# Side-chain swaps in a minibinder for a Flavobacterium response regulator

The starting design is a 90-residue, three-helix minibinder that rests mainly through helices 1 and 3 on a Flavobacterium response regulator, or possibly one domain of it. All structures are computed, and every statement about binding comes from a predicted score for the interface, not a measurement.

Target: MQKKILLVDDDKDDRDFFIDAVGAVSDAIAITALESGITLLQDLDNGKIPMPDLIVLDINIPQFDGWMCLSELKKSLLYQHLPVIMYSTSSSLLTADKAKDAGAVCFFSKPFNYKEYKEIIKELYQHLEQGNLDELPKNSKYFF

Starting binder: SKERRIELKMLKKNKKYLKKLYKEVKSSPPSDPEEKEYIIENLEEMLDIIKELIEELESISDSDDSSDEEDEKLQNKYDRLSEIQKRLRQ

Binder helix 1 runs past the target's Phe17 and Tyr114, while side chains from all three helices gather around the target's loop residue Phe112. Each mutant is made from the running best and compared with it. Residues belong to the binder unless marked as the target's.

## 1. M10S/L88F

Q: Met10 in helix 1 contacts target Phe17, Pro111, Asn113, Tyr114 and Tyr117, while Leu88 in helix 3 grazes target Leu93. What does M10S/L88F do?

A: The mutant is far inferior by the score and is dropped. It yields no reliable bound structure. Serine is probably too small and polar for this aromatic patch, though the bulkier Phe88 may share the blame.

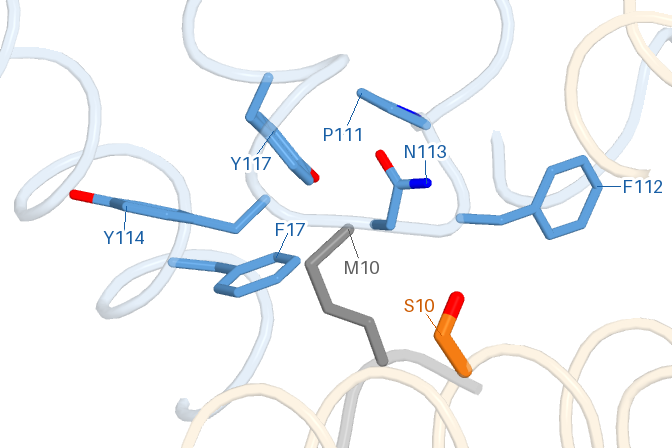
M10S beside target Phe17, Phe112, Tyr114 and Tyr117, with the old side chain gray, the new one orange and target residues blue. Here and below, any dashes link polar atoms that lie close in one sampled model; only those that persist from model to model count as bonds in the text.

## 2. E7D/I50V/L81F

Q: Glu7 brushes target Tyr114, and Ile50 and Leu81 both lie against target Phe112. How does E7D/I50V/L81F fare?

A: It is predicted to be tolerated, and the starting design stays. Asp7 hydrogen-bonds to the backbone of target Tyr114. Phe81 keeps contact with target Phe112, but the shorter Val50 loses it, so small effects may cancel.

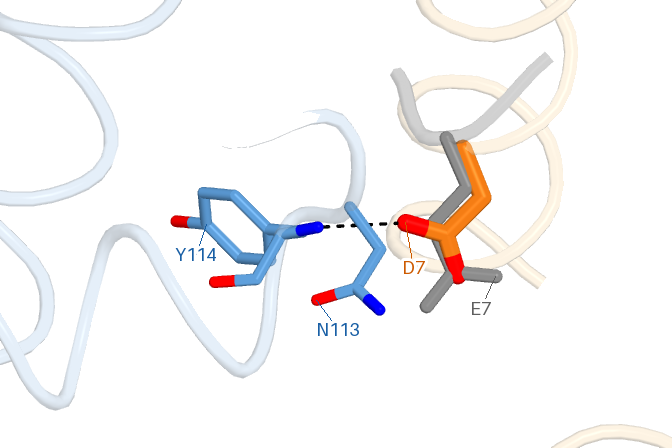
E7D beside target Asn113 and Tyr114.

## 3. Y17D

Q: Tyr17 in helix 1 leans on the target's loop residue Thr89. What follows from Y17D?

A: A predicted gain makes this the running best. The contacts do not explain it: Asp17 sits near target Asp14, another negative charge, and Ile6 leaves target Phe17. Perhaps the large ring is an awkward fit here.

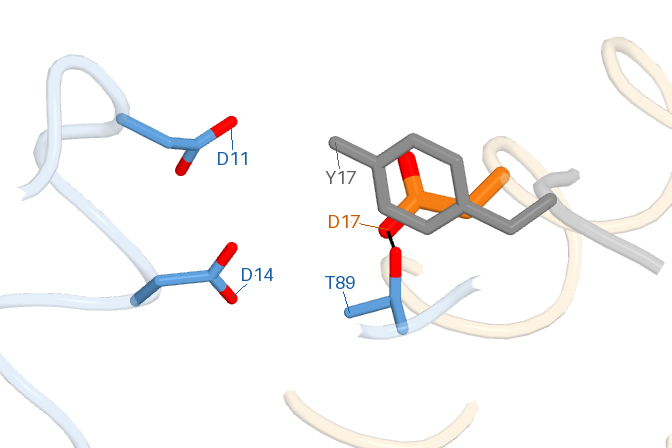
Y17D beside target Asp11, Asp14 and Thr89.

## 4. E35D/I50A

Q: In helix 2, Glu35 has no lasting hold on the target, while Ile50 touches target Phe112. What does E35D/I50A change?

A: The score hardly moves, and neither swap is kept. Both new residues are clear of the target, but Met10 and Leu18 now meet target Phe112, possibly compensating for the shortened side chain at 50.

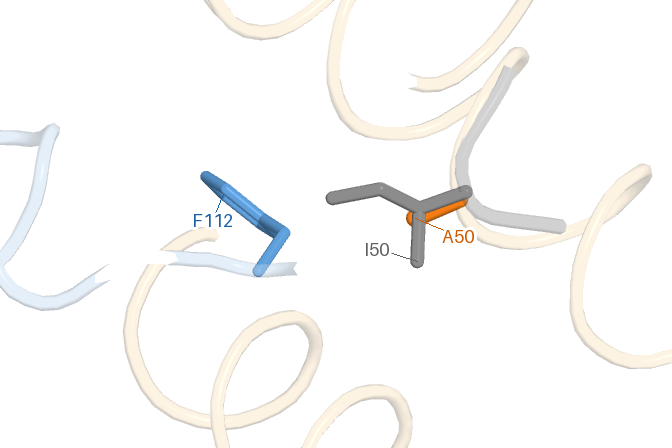
I50A beside target Phe112.

## 5. E3D/N14T/L18I

Q: Glu3 touches target Tyr114 and forms a salt bridge with target Lys118. Asn14 contacts target Phe112, and Leu18 has no regular partner. How does E3D/N14T/L18I compare?

A: It is level by the score and is set aside. Asp3 and Thr14 preserve those contacts, and Ile18 adds none. Either acid seems long enough to reach the lysine.

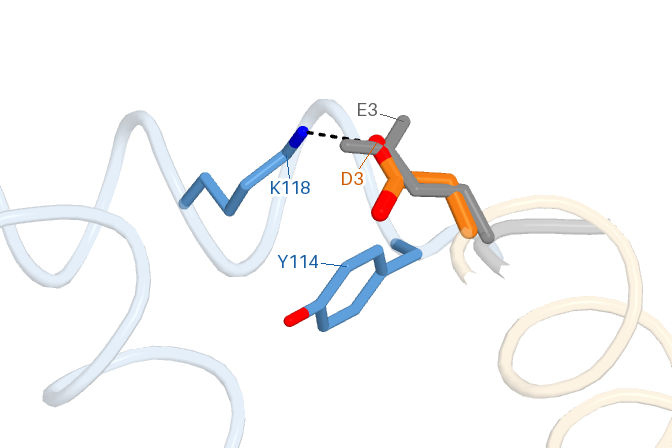
E3D beside target Tyr114 and Lys118.

## 6. L81H

Q: Leu81 in helix 3 sits against target Phe112. What is the effect of L81H?

A: The swap is predicted to be damaging and is discarded. His81 still touches the ring, but Met46 loses it and Met10 loses target Pro111, while a few contacts form elsewhere. Since phenylalanine is tolerated here in mutant 2, histidine's polarity is a likelier problem than its size.

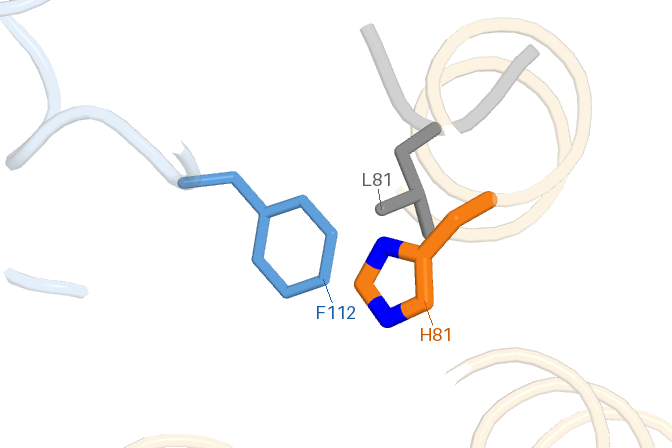
L81H beside target Phe112.

## 7. E7D/R89A

Q: Glu7 now rests on target Asn113. Arg89, near the end of helix 3, hydrogen-bonds to target Ser109 and touches target Phe144. What comes of E7D/R89A?

A: The mutant is far superior by the score and becomes the running best. Asp7 keeps its contact and adds a hydrogen bond to the backbone of target Tyr114. Ala89 nestles against target Phe107 and Phe144, rings that plausibly suit a small nonpolar group better than a long charged one. E7D brings no net gain in mutant 2, which points toward R89A, but neither swap is tested alone.

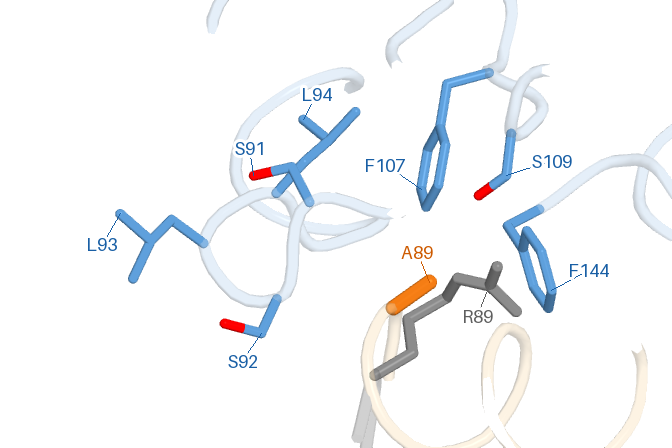
R89A beside target Phe107, Ser109, Phe144 and the Ser91 to Leu94 stretch.

## 8. D17A

Q: Asp17 now touches and hydrogen-bonds to target Thr89, while lying near the like-charged target Asp14. What happens with D17A?

A: There is no predicted gain or loss, so Asp17 stays. Ala17 contacts target Ser90 and Ser91 instead. As alanine serves about equally well, the earlier gain probably reflects removing tyrosine more than adding an acid.

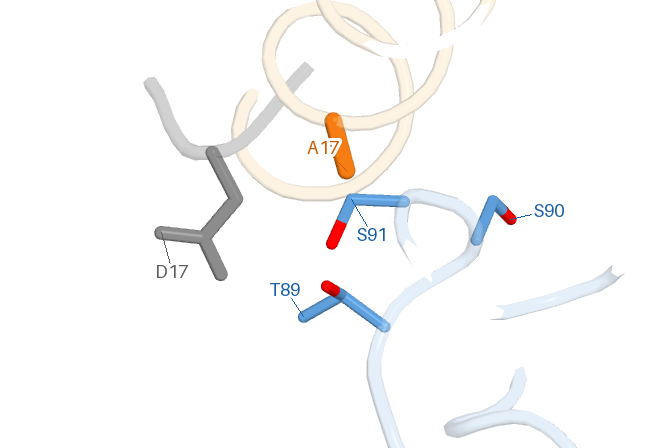
D17A beside target Thr89, Ser90 and Ser91.

## 9. L21F/L88E

Q: Leu21 skims target Ser90 to Ser92, and Leu88 skims target Ser91, Ser92 and Leu94. How does L21F/L88E do?

A: The pair is predicted to be tolerated but is not adopted. Phe21 settles on target Ser90 and Glu88 on target Ser91. This polar edge seems to accept varied chemistry without rewarding it.

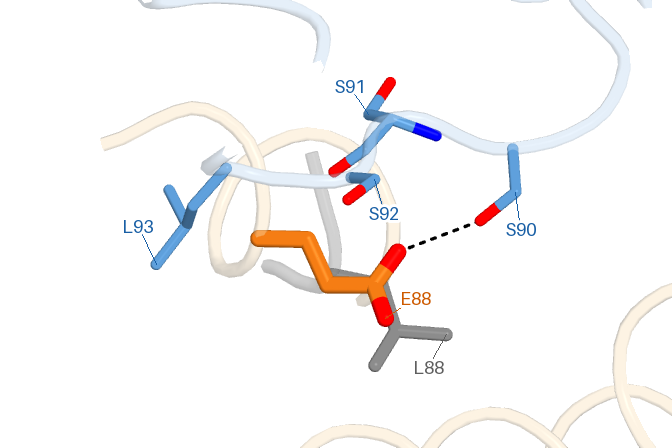
L88E beside target Ser90, Ser91, Ser92 and Leu93.

## 10. L21F/M46I

Q: Leu21 lightly touches those same serines, and Met46 in helix 2 contacts target Phe112. What about L21F/M46I?

A: By the score it is about even, leaving the running best in place. Phe21 again meets target Ser90, and Ile46 holds on to target Phe112, suggesting that one hydrophobic side chain can stand in for another there.

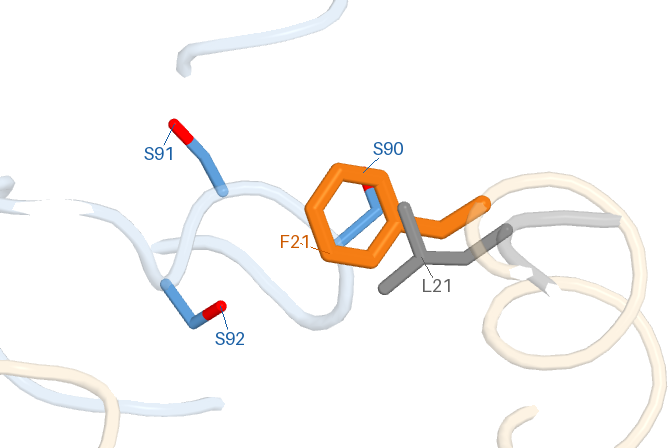
L21F beside target Ser90, Ser91 and Ser92.

## 11. M10I/N14R/P30D

Q: Met10 contacts target Phe17, Pro111 to Tyr114, and Tyr117. Asn14 touches target Phe112 and hydrogen-bonds to the backbone of target Pro111, while the loop residue Pro30 is uninvolved. What does M10I/N14R/P30D bring?

A: It is predicted to be advantageous, and all three swaps carry forward. Ile10 retains every partner except the proline, and Asp30 has none. Arg14 keeps the asparagine's contacts, reaches target Lys110, hydrogen-bonds to target Tyr117 and forms a salt bridge with target Asp14. A long, positive side chain plausibly suits this acidic neighborhood, but the credit cannot be divided.

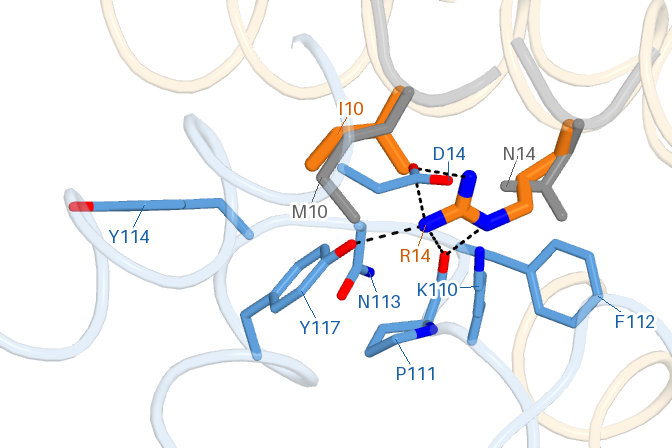
M10I and N14R beside target Asp14, Lys110 to Tyr114, and Tyr117.

## 12. I6L

Q: Ile6 in helix 1 lies against target Tyr114. Does I6L matter?

A: The swap is neutral by the score and is not kept. Leu6 meets the same ring, so the branching of this side chain appears unimportant.

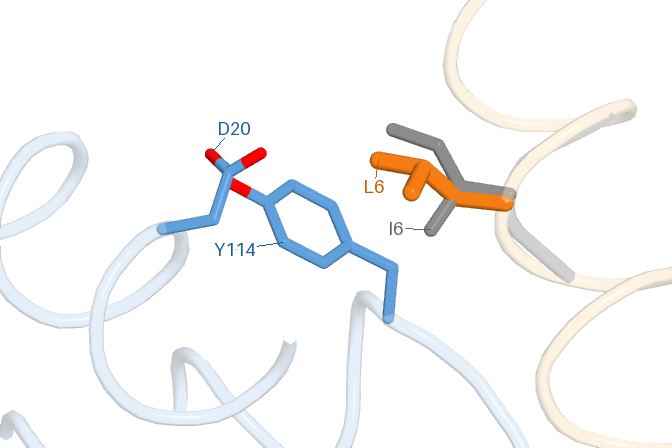
I6L beside target Asp20 and Tyr114.

## 13. I6L/K13Q/S66A

Q: Ile6 touches target Tyr114, and the loop residue Ser66 has no partner. Lys13 forms salt bridges with target Asp11 and Asp14 and contacts target Asp13 and Phe17. How does I6L/K13Q/S66A fare?

A: It is predicted to be tolerated, and the running best stands. Gln13 makes only a hydrogen bond to target Asp11, Leu6 adds target Phe17, and Ala66 stays free. The salt bridges may contribute little, or the added hydrophobic contact may offset their loss.

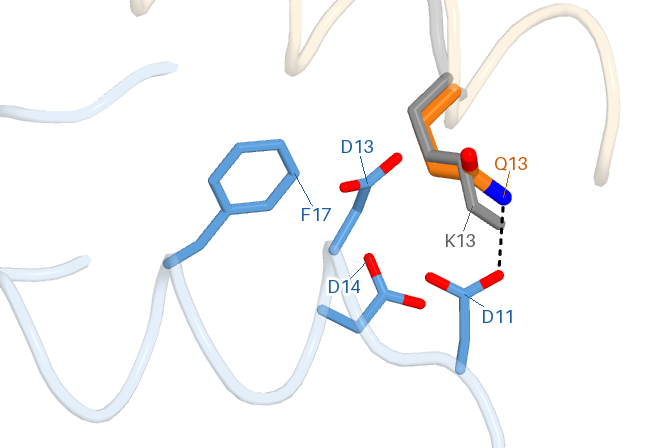
K13Q beside target Asp11, Asp13, Asp14 and Phe17.

## 14. Q85N

Q: Gln85 in helix 3 hydrogen-bonds to target Thr89, Ser91 and Ser109 and touches target Phe112. What does Q85N do?

A: The score is essentially unchanged, and glutamine stays. Asn85 keeps only a hydrogen bond from its own backbone to target Ser91. Elsewhere, Met46 regains target Phe112 and Gln75 bonds to target Lys115. Those contacts may compensate, or the glutamine's network may be worth less than it looks.

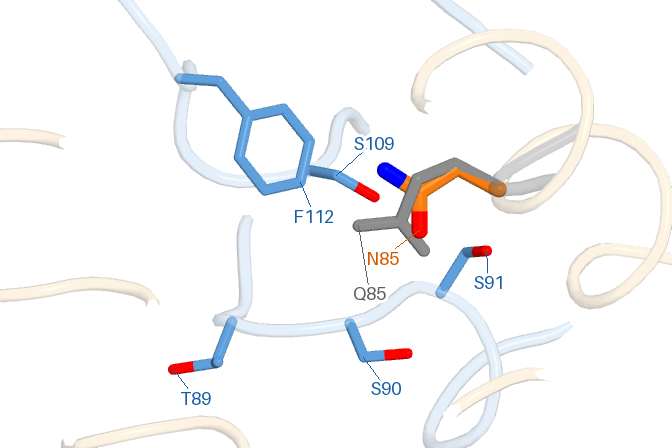
Q85N beside target Thr89, Ser90, Ser91, Ser109 and Phe112.

## 15. K2R

Q: Lys2, at the start of helix 1, makes no persistent contact with the target. What results from K2R?

A: No clear predicted gain or loss emerges, so it is left behind. Arg2 forms a salt bridge with target Asp20, but such pairs at the rim compete with water and often add little.

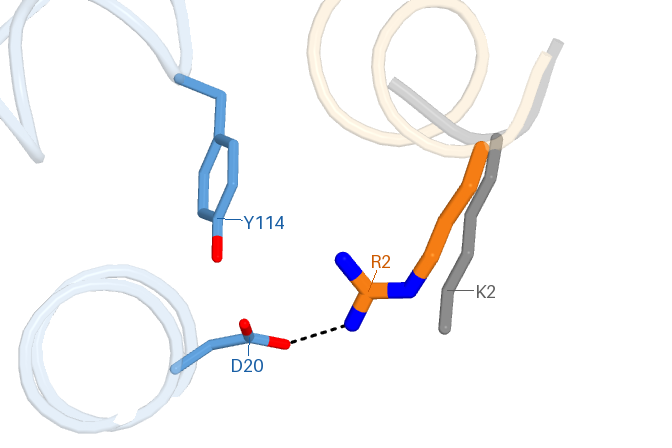
K2R beside target Asp20 and Tyr114.

## 16. I10M/Q85R/A89L

Q: Ile10 sits among target Phe17, Phe112, Asn113, Tyr114 and Tyr117. Gln85 bonds to target Thr89, Ser91 and Ser109, and Ala89 touches target Phe144. How does I10M/Q85R/A89L compare?

A: This is a predicted loss, and the running best is retained. Met10 trades target Tyr114 for Pro111. Arg85 exchanges the hydrogen bonds for a salt bridge with target Glu116, and Leu89 adds target Ser91. Arg14 also loses its bond to target Tyr117. Because Q85N sheds most of the same bonds harmlessly, added bulk on helix 3 or the change at 10 is a likelier cause, though no swap is isolated.

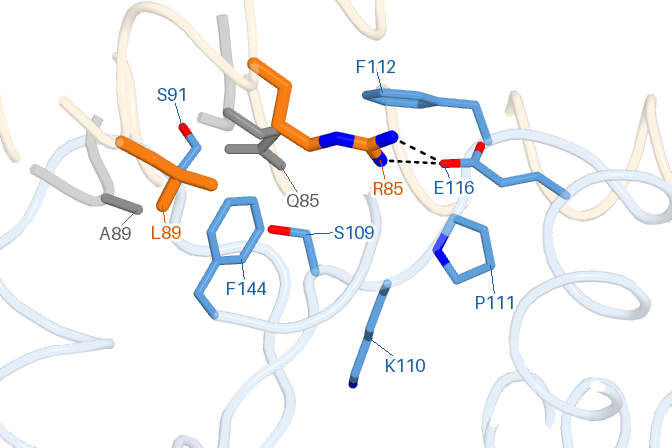
Q85R and A89L beside target Ser91, Ser109 to Phe112, Glu116 and Phe144.

## 17. E70Q

Q: Glu70 in helix 3 has no regular target partner. What is the effect of E70Q?

A: The mutant is on a par by the score and is not carried forward. Gln70 has no partner either, so the charge is probably too remote to matter.

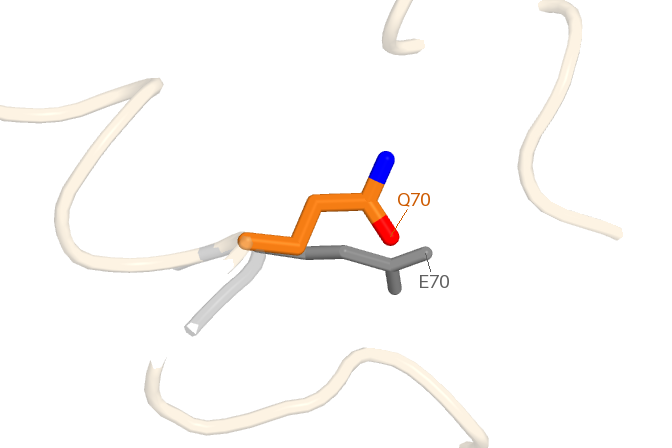
E70Q, with no target residue near enough to be drawn.

## 18. S82L

Q: Ser82 in helix 3 just reaches target Glu116. What follows from S82L?

A: It is predicted to be tolerated, and serine remains. Leu82 contacts target Lys141 and Tyr142, while Gln85 loses its bond to target Ser109. The two changes may balance.

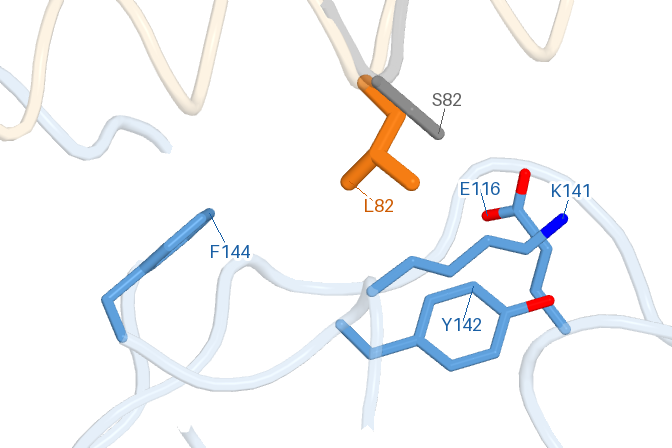
S82L beside target Glu116, Lys141, Tyr142 and Phe144.

## 19. I49L

Q: Ile49 in helix 2 does not consistently meet the target. How does I49L do?

A: The score is much the same, and the swap is not taken up. Leu49 also stays off the interface, which probably explains the indifference.

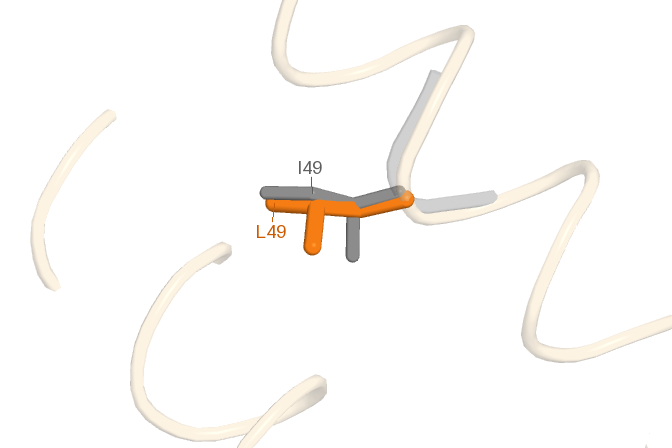
I49L, with no target residue near enough to be drawn.

## The resulting design

The best design overall is mutant 11, which carries E7D/M10I/N14R/Y17D/P30D/R89A. It is far superior to the start by the score, and its interface is predicted with confidence.

Final binder: SKERRIDLKILKKRKKDLKKLYKEVKSSPDSDPEEKEYIIENLEEMLDIIKELIEELESISDSDDSSDEEDEKLQNKYDRLSEIQKRLAQ

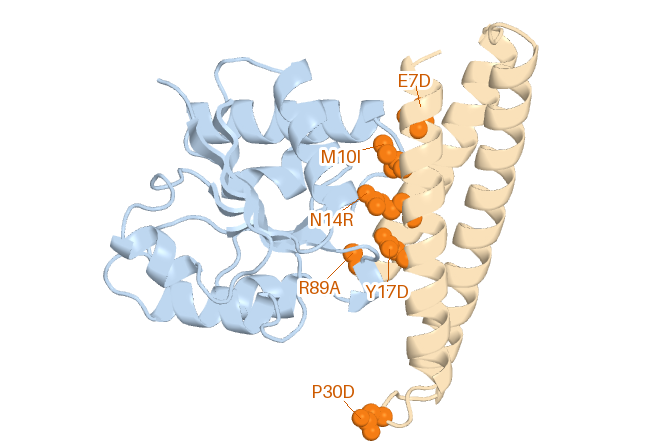
The final complex, with the target pale blue, the binder pale orange and side chains that differ from the start as orange spheres.

## What this target wants

The predictions favor a hydrophobic center around the target's aromatic residues. Ile10 fills the patch formed by target Phe17, Phe112, Tyr114 and Tyr117, with isoleucine or leucine at 6 alongside. Leu11, Ile50, Tyr78 and Leu81 surround target Phe112. Position 81 should stay nonpolar, while 50 can shrink.

Around that center, the favored design has an acid at 3 for target Lys118, Asp7 for the backbone of target Tyr114, and Arg14 for target Asp14 and Tyr117. It has small residues at 17, aspartate or alanine, and at 89, where alanine faces target Phe144. The swaps at 7, 10, 14 and 89 show their gains only in combinations, so their separate worth is uncertain.

The predictions argue against tyrosine at 17, histidine at 81, and the combinations M10S/L88F and I10M/Q85R/A89L. Extra contacts at the rim, as at 2, 21 and 82, bring no clear predicted gain.